# Shaping a minibinder against dihydroneopterin aldolase

The target is 7,8-dihydroneopterin aldolase from Bacteroidia, an enzyme of folate biosynthesis. The site lies mostly on its beta strands, where hydrophobic side chains mix with polar and charged ones.

Target sequence: MSTITLQNMKFHAYHGCLDFEKRDGNTFLVNLIMELDTEKAEISDKLEDTLNYQEVYDVVKREMEIPSNLIEHAARRILDALIENFPQILHLNLRLSKLNPPLGGDVESVSVVMRKNY

The starting design is a helical minibinder of 81 residues: SQAEAKEELEEALEELIEDVDDGGISSQELFDAFFSLAGEYLIAFDEDVKSQMYEIVDISEDDMAEKREELEELLELLAEQ

Backbone model:
């Protein structure tokens, strides 16, 4: 068992319901904690038996490039894509944050958090 | 070893709580620091400690008081290890 984290992956993306959000975008952060069954890779020393964090980043980036109206919908797509593409993941904690959300107040971020066990 | 991980994590948590109490850490800095600790130590402990670490990671960026309270709870769980 091991843990891999991708911390504060930053994206300029177009999730949101407001017209200027769809036009201009916002800054988003994605944070992942992944618990993995790494026993096979620890024994084999083979790259195909470990999680490739570049591929994880690429999946996240791909889903962030597809606009959603709701950040929880974008987060669900990321979660589902990671589960589908990386069967080595035993537990996934995902946080998607929109920075400086347009709420009319002084709010640093709004976030959704999702967890999945296998 | 788990004993070494326990001592290291306890020391780091005590420093974070002190920084919160002194006003020397922002809410985002606290999230970043704890997220890093979770990544390093999460697998060293049982499900009760892991669950508490995930609870802390999940707390809203702006909720410093809740983070502080749950950091104290984590210290209590570690003392039972």
């Amino acid at each position: 068992m091991s843990t891999i984290t991708l911390q504060n992956m930053k994206f300029h993306a177009y999730h949101g319901c407001l017209d200027f959000e769809k036009r201009d975008g916002n800054t988003f952060l994605v944070n992942l904690i992944m618990e993995l069954d790494t026993e096979k890779a620890e024994i084999s020393d083979k790259l195909e038996d470990t999680l490739n964090y570049q591929e994880v980043y690429d999946v996240v980036k791909r889903e962030m490039e597809i606009p959603s109206n709701l950040i929880e919908h974008a987060a669900r797509r990321i979660l589902d894509a990671l589960i589908e593409n990386f069967p080595q993941i035993l537990h996934l904690n995902l946080r998607l944050s929109k920075l400086n959300p347009p709420l009319g107040g002084d709010v640093e971020s709004v976030s959704v958090v999702m967890r999945k066990n296998y | 070893s788990q004993a070494e991980a326990k001592e290291e994590l306890e020391e780091a948590l005590e420093e974070l709580i002190e920084d919160v109490d002194d006003g020397g850490i922002s809410s985002q800095e606290l999230f970043d620091a704890f997220f890093s600790l979770a990544g390093e130590y999460l697998i060293a402990f049982d499900e009760d400690v892991k669950s508490q670490m995930y609870e802390i990671v999940d707390i809203s960026e702006d909720d410093m008081a809740e983070k502080r309270e749950e950091l104290e709870e984590l210290l209590e769980l570690l003392a039972e290890q």

All structures and binding effects described here are computed predictions, with no measurements behind them. Each step makes substitutions in the current lead, the best binder so far, and is judged against it.

## The second helix and its neighbors

What happens when p.Phe35Ile is paired with p.Lys50Arg? In the binder's second helix, Phe35 rests against target Thr5, Gln7, Asn31, Leu32 and Ile33. In its third, Lys50 forms a salt bridge with target Glu35. The pair is expected to reduce affinity greatly, and no reliable bound structure emerges. Isoleucine may cover the strands less well than a broad ring does.

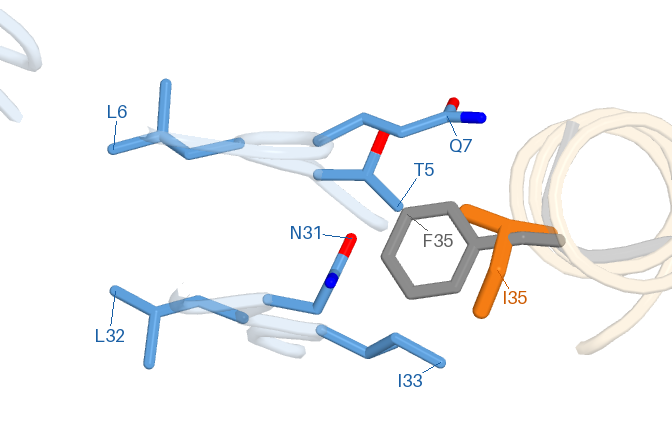
Binder p.Phe35Ile is shown with the old side chain in gray, the new one in orange, and target residues, including Thr5, Gln7 and Ile33, in blue. Only one of the repeated predictions is pictured each time, with dashes for its possible hydrogen bonds; only those that persist from model to model count as bonds in the text.

How does p.Phe35Leu fare alongside p.Glu55Lys? The same ring is replaced, together with a third-helix glutamate that only grazes target Arg115. Predicted affinity again falls sharply, and the binder's placement is uncertain. Leucine is hydrophobic but lacks the flat aromatic face, while a lysine near the target's arginine could add repulsion.

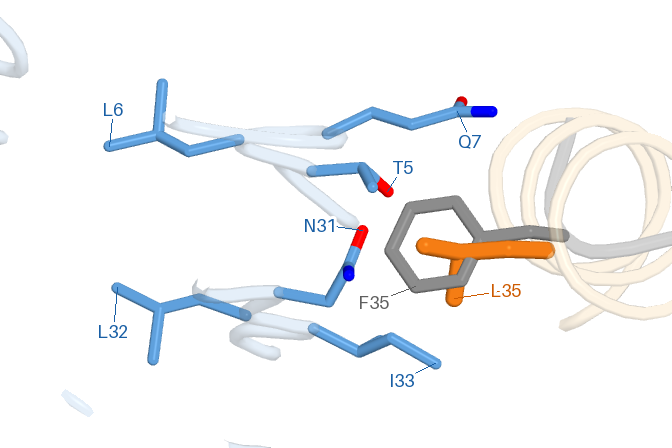
Binder p.Phe35Leu appears among target Thr5, Gln7, Asn31 and Ile33.

What follows from p.Phe31Val, p.Lys50Arg and p.Ile59Val together? Binder Phe31, also in the second helix, lies against target Asn31 and Arg95. The binder's Lys50 pairs with target Glu35, and its loop residue Ile59 makes a backbone hydrogen bond with target Arg95. A large loss of affinity is expected, with no dependable picture of the new contacts. Valine may be too short to fill the ring's place.

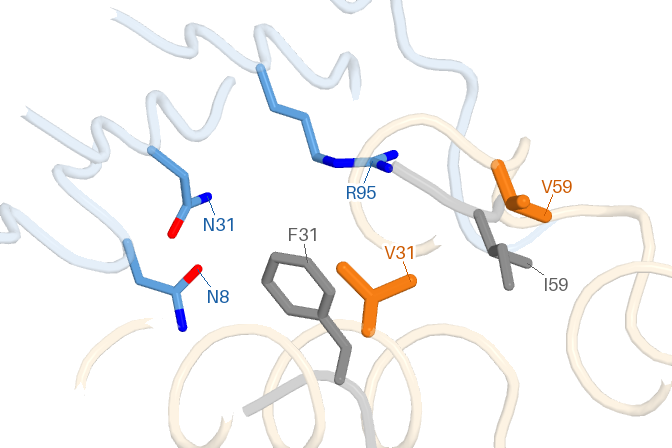
Binder p.Phe31Val and p.Ile59Val are drawn with target Asn8, Asn31 and Arg95.

How does the site respond to p.Phe31Glu, p.Phe35Tyr and p.Asp58Trp? Besides both strand-facing rings, this changes the third helix's Asp58, which hydrogen bonds to target Asn93, touches Val113 and forms a salt bridge with Arg115. The combination is expected to reduce affinity severely, and the modelled complex is unreliable. Charge in place of a ring, an added hydroxyl and bulk in place of a small acid could each contribute.

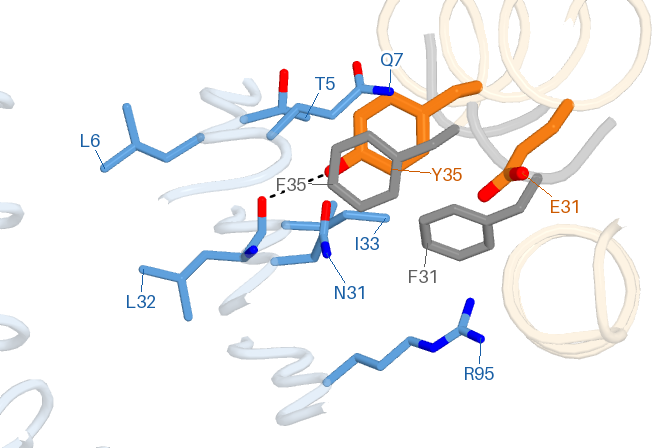
Binder p.Phe35Tyr and p.Phe31Glu are shown near target Gln7, Asn31, Ile33 and Arg95.

## Salt bridges and aromatic rings

What do p.Lys50Arg and p.Asp58Ala do? The original residues form salt bridges with target Glu35 and Arg115, respectively. This step is expected to reduce affinity, and the new contacts cannot be assigned. Arginine keeps its position's positive charge, whereas alanine removes a carboxylate, so the alanine seems the likelier cause.

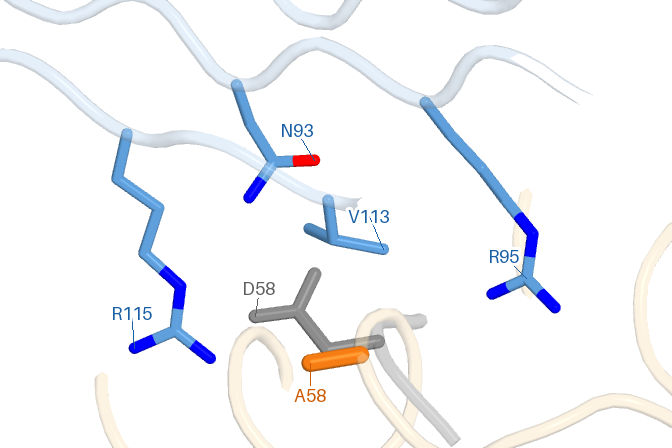
Binder p.Asp58Ala appears with target Asn93, Arg95, Val113 and Arg115.

Where do p.Lys6Arg and p.Phe31Ile take the design? Binder Lys6, in the first helix, has no lasting contact with the target, while the ring meets target Asn31 and Arg95. Modelled affinity drops steeply, without a trustworthy binding arrangement. Because the lysine change is conservative and outside the contact surface, suspicion falls on the missing ring.

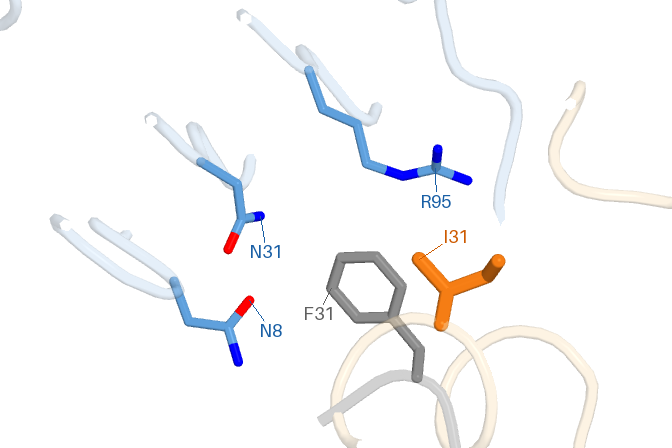
Binder p.Phe31Ile is drawn beside target Asn8, Asn31 and Arg95.

What comes of combining p.Phe35Met with p.Asp58Lys? These replace the ring over target Ile33 and the acid paired with target Arg115. They are expected to reduce affinity greatly, leaving the bound geometry unresolved. Flexible methionine may be a poor stand-in for a rigid ring, and lysine would bring like charges together.

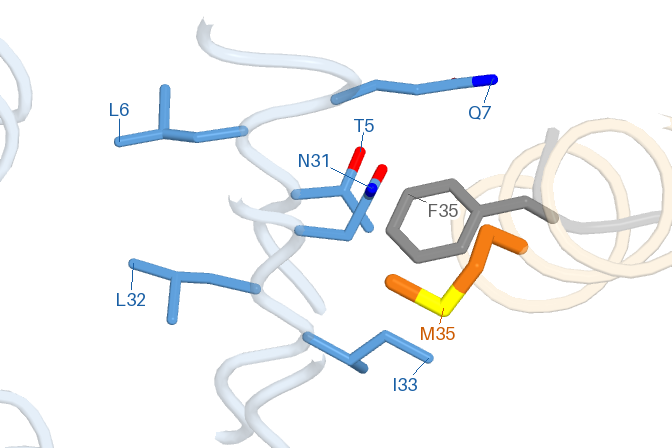
Binder p.Phe35Met is shown with target Thr5, Gln7, Asn31 and Ile33.

What if an amide and an acid trade places through p.Gln28Glu and p.Asp58Gln? The second-helix glutamine brushes target Asn8, and the aspartate engages target Asn93, Arg95, Val113 and Arg115. Much lower affinity is predicted, and the binder cannot be placed with assurance. Glutamine can hydrogen bond but, like the other replacements for binder Asp58, lacks the negative charge that probably matters here.

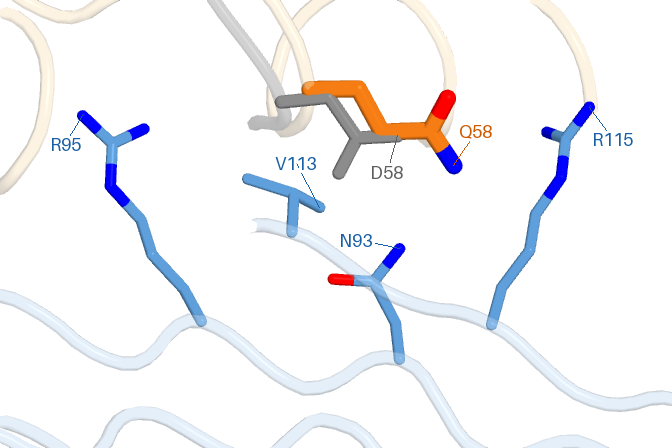
Binder p.Asp58Gln appears near target Asn93, Val113 and Arg115.

## Around target Glu35

How do the loop substitutions p.Leu42Tyr and p.Ser60Glu play out? The leucine leans on target Glu35, and the serine makes only glancing contact with target Arg95. Together they are expected to reduce affinity substantially. No convincing complex results, so crowding by the larger side chains is only a guess.

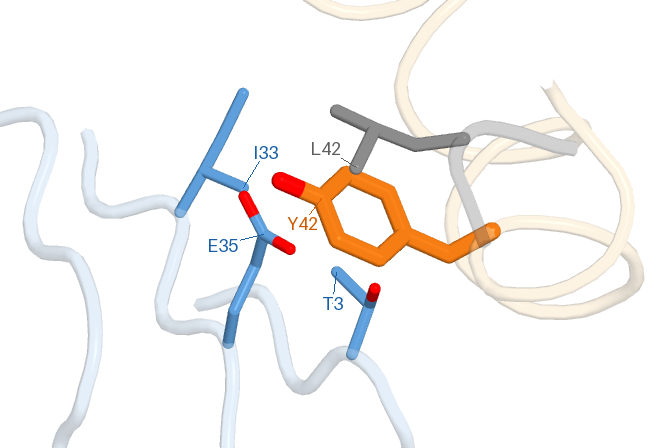
Binder p.Leu42Tyr is overlaid on the current lead's bound structure, beside target Thr3, Ile33 and Glu35.

What is the effect of p.Leu42Ile, p.Lys50Asn and p.Tyr54Ser? Each original residue contacts target Glu35. The third helix's Tyr54 does so by a hydrogen bond, while also lying against target Ile33, His91 and Asn93. Computed affinity suffers a large decline, and the new interface remains undefined. Losing both a salt bridge and a broad aromatic surface plausibly explains it.

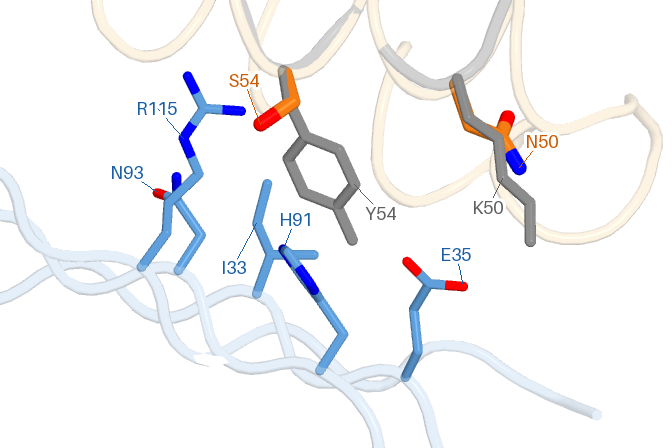
Binder p.Tyr54Ser and p.Lys50Asn are overlaid on the current lead's bound structure, with target Ile33, Glu35, His91 and Asn93.

## From target Gln7 across to Arg95

What happens when p.Phe31Ile comes with p.Asp32Asn? Next to the ring that meets target Asn31 and Arg95, binder Asp32 hydrogen bonds to target Asn8 and has a backbone hydrogen bond with target Gln7. This pair is expected to reduce affinity, and its contacts are uncertain. Ring loss is again a plausible cause, though the contacts do not explain why the penalty is smaller than in the earlier p.Phe31Ile step.

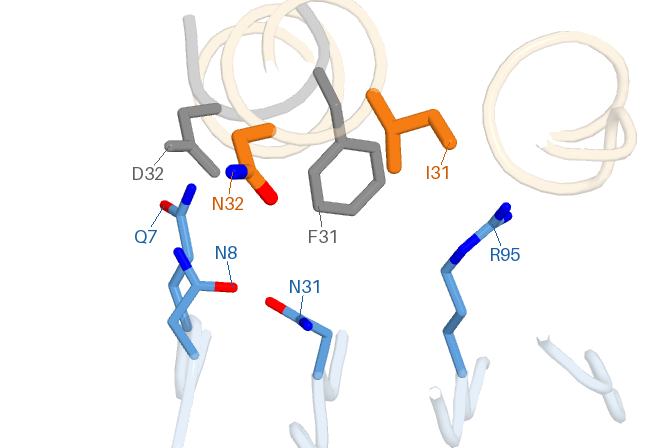
Binder p.Asp32Asn and p.Phe31Ile are drawn with target Gln7, Asn8, Asn31 and Arg95.

How about p.Asp32Ser with p.Phe35Met? Both original residues touch target Gln7, with the aspartate also reaching target Asn8 and the ring spanning the neighboring strands. The prediction is a steep fall in affinity, with no settled binding mode. Both methionine-bearing variants fare badly, which fits a need for the ring, although neither isolates it.

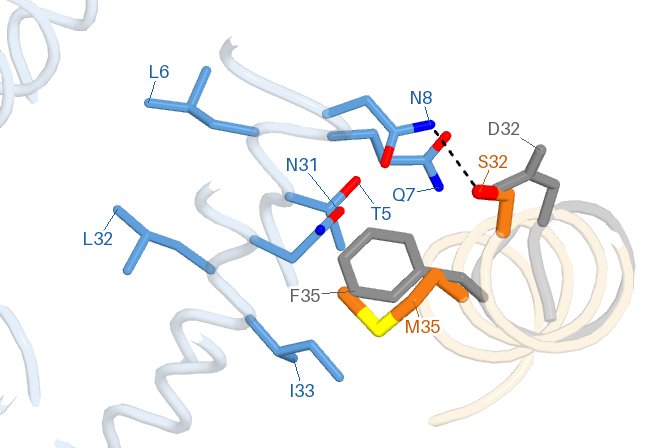
Binder p.Phe35Met and p.Asp32Ser appear with target Thr5, Gln7, Asn8 and Ile33.

What difference do the conservative p.Val57Leu and p.Glu61Asp make? The third helix's Val57 touches target Ile33 and has a backbone hydrogen bond with target Arg95. In the following loop, Glu61 forms a salt bridge with that arginine and hydrogen bonds to target Ser97, Ser109 and Ser111. The step is expected to reduce affinity markedly, and no credible docking remains. Side-chain length may matter, with leucine taking too much room or aspartate falling short.

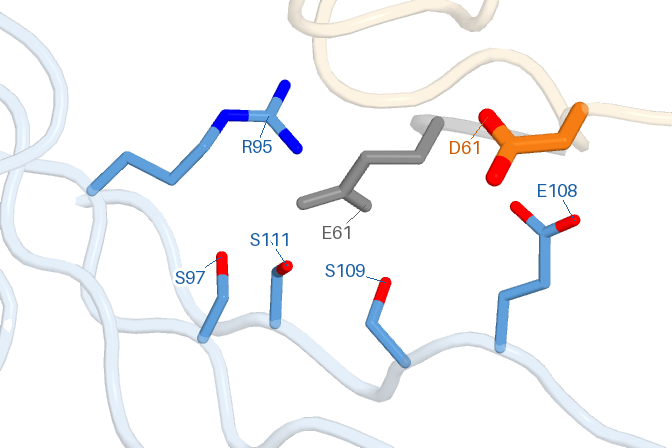
Binder p.Glu61Asp is overlaid on the current lead's bound structure, near target Arg95, Ser97, Ser109 and Ser111.

## The loops and the rim

What does p.Ile43Thr do in company with p.Lys50Arg? The current lead is still the starting design, whose loop residue Ile43 sits against target Ser2 and whose Lys50 pairs with target Glu35. These substitutions are expected to enhance affinity, and both carry forward.

Binder Arg50 keeps the salt bridge, and Thr43 lightly touches target Met1, Thr3 and Glu35. Binder Phe35 loses its contact with target Leu32. A small polar residue may suit this edge better than isoleucine, though the credit cannot be divided. The result also suggests that the earlier losses involving p.Lys50Arg come from its companions.

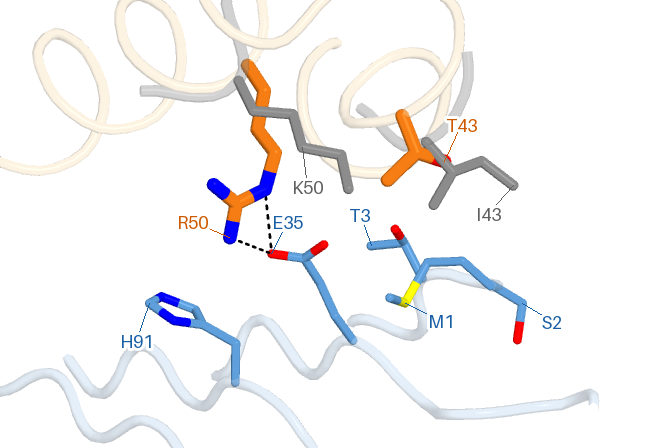
Binder p.Ile43Thr and p.Lys50Arg are shown with target Met1, Ser2, Thr3 and Glu35.

How does the current lead respond to p.Leu42Val and p.Ser60Thr? Its leucine contacts target Glu35, and its serine skims target Arg95. Predicted affinity rises, making this variant the current lead.

Binder Val42 just reaches target Thr3 and Glu35, while binder Thr60 settles against target Ser111. Elsewhere, the binder's Thr43 now presses on target Met1 and Glu35, its Phe35 regains target Leu32, and its Glu61 loses the hydrogen bond to target Ser109. The smaller valine may let its neighbor approach, and threonine's extra methyl group may improve packing.

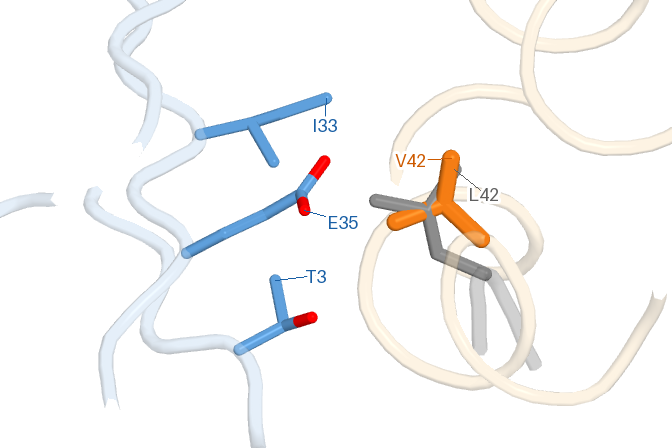
Binder p.Leu42Val appears beside target Thr3, Ile33 and Glu35.

What results from p.Ser26Lys, p.Glu29Lys and p.Ser36Pro? The binder's loop residue Ser26 and second-helix Glu29 have no persistent target contacts, and Ser36, further along that helix, grazes target Gln7. The trio is expected to enhance affinity and is kept.

Binder Lys26 brushes target Glu108, binder Lys29 stays unengaged, and binder Pro36 keeps a faint contact with target Gln7. Added positive charge near the target's glutamate might help, but these contacts explain little, particularly as proline usually strains a helix.

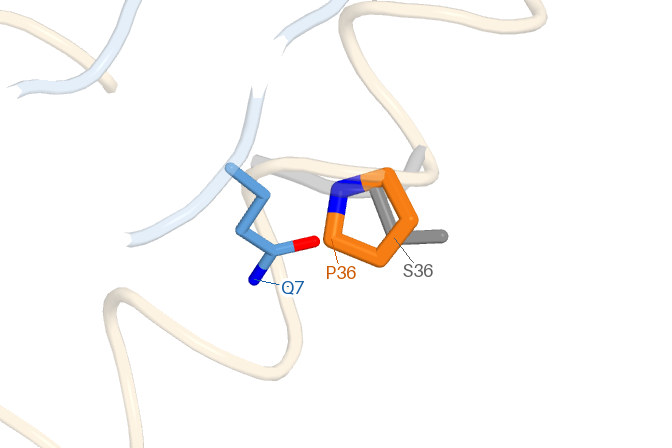
Binder p.Ser36Pro is drawn next to target Gln7.

## The interface as a whole

The best design carries p.Ser26Lys, p.Glu29Lys, p.Ser36Pro, p.Leu42Val, p.Ile43Thr, p.Lys50Arg and p.Ser60Thr. Together they are expected to enhance affinity greatly over the start, and the interface is modelled with confidence.

Final sequence: SQAEAKEELEEALEELIEDVDDGGIKSQKLFDAFFPLAGEYVTAFDEDVRSQMYEIVDITEDDMAEKREELEELLELLAEQ

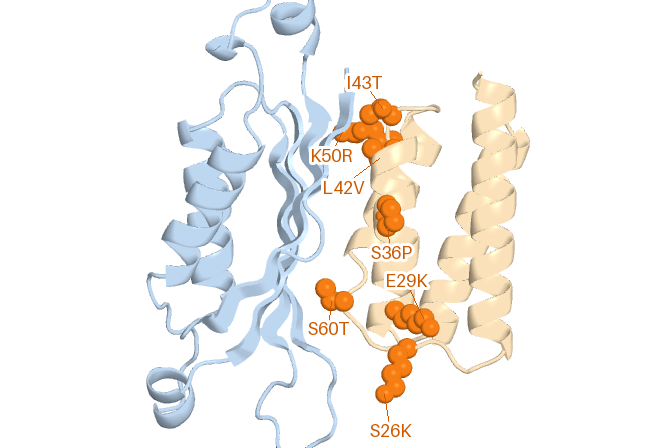
The whole final complex shows the target in pale blue, the binder in pale orange, and side chains that differ from the start as orange spheres.

The predictions favor an aromatic center on the binder: Phe31 against target Asn31 and Arg95, Phe35 across target Thr5, Gln7, Asn31 and Ile33, and Tyr54 over target Ile33, His91 and Asn93, with compact Val57 alongside. Complementary charges flank it, with binder Arg50 facing target Glu35, and binder Asp58 and now Glu55 facing target Arg115. Hydrogen bonds tie binder Asp32 to target Gln7 and Asn8, while backbone hydrogen bonds link binder Val57 and Ile59 to target Arg95. Binder Glu61 is no longer among the main contacts.

In the binder's loops, the predictions favor small branched side chains, namely Val42, Thr43 and Thr60. They disfavor combinations that replace the central rings, remove the negative charge at position 58, or put larger residues such as tyrosine and glutamate at 42 and 60. Every step changes several residues, so these preferences are inferences, but they point toward preserving the aromatic center and its salt bridges while adjusting the rim.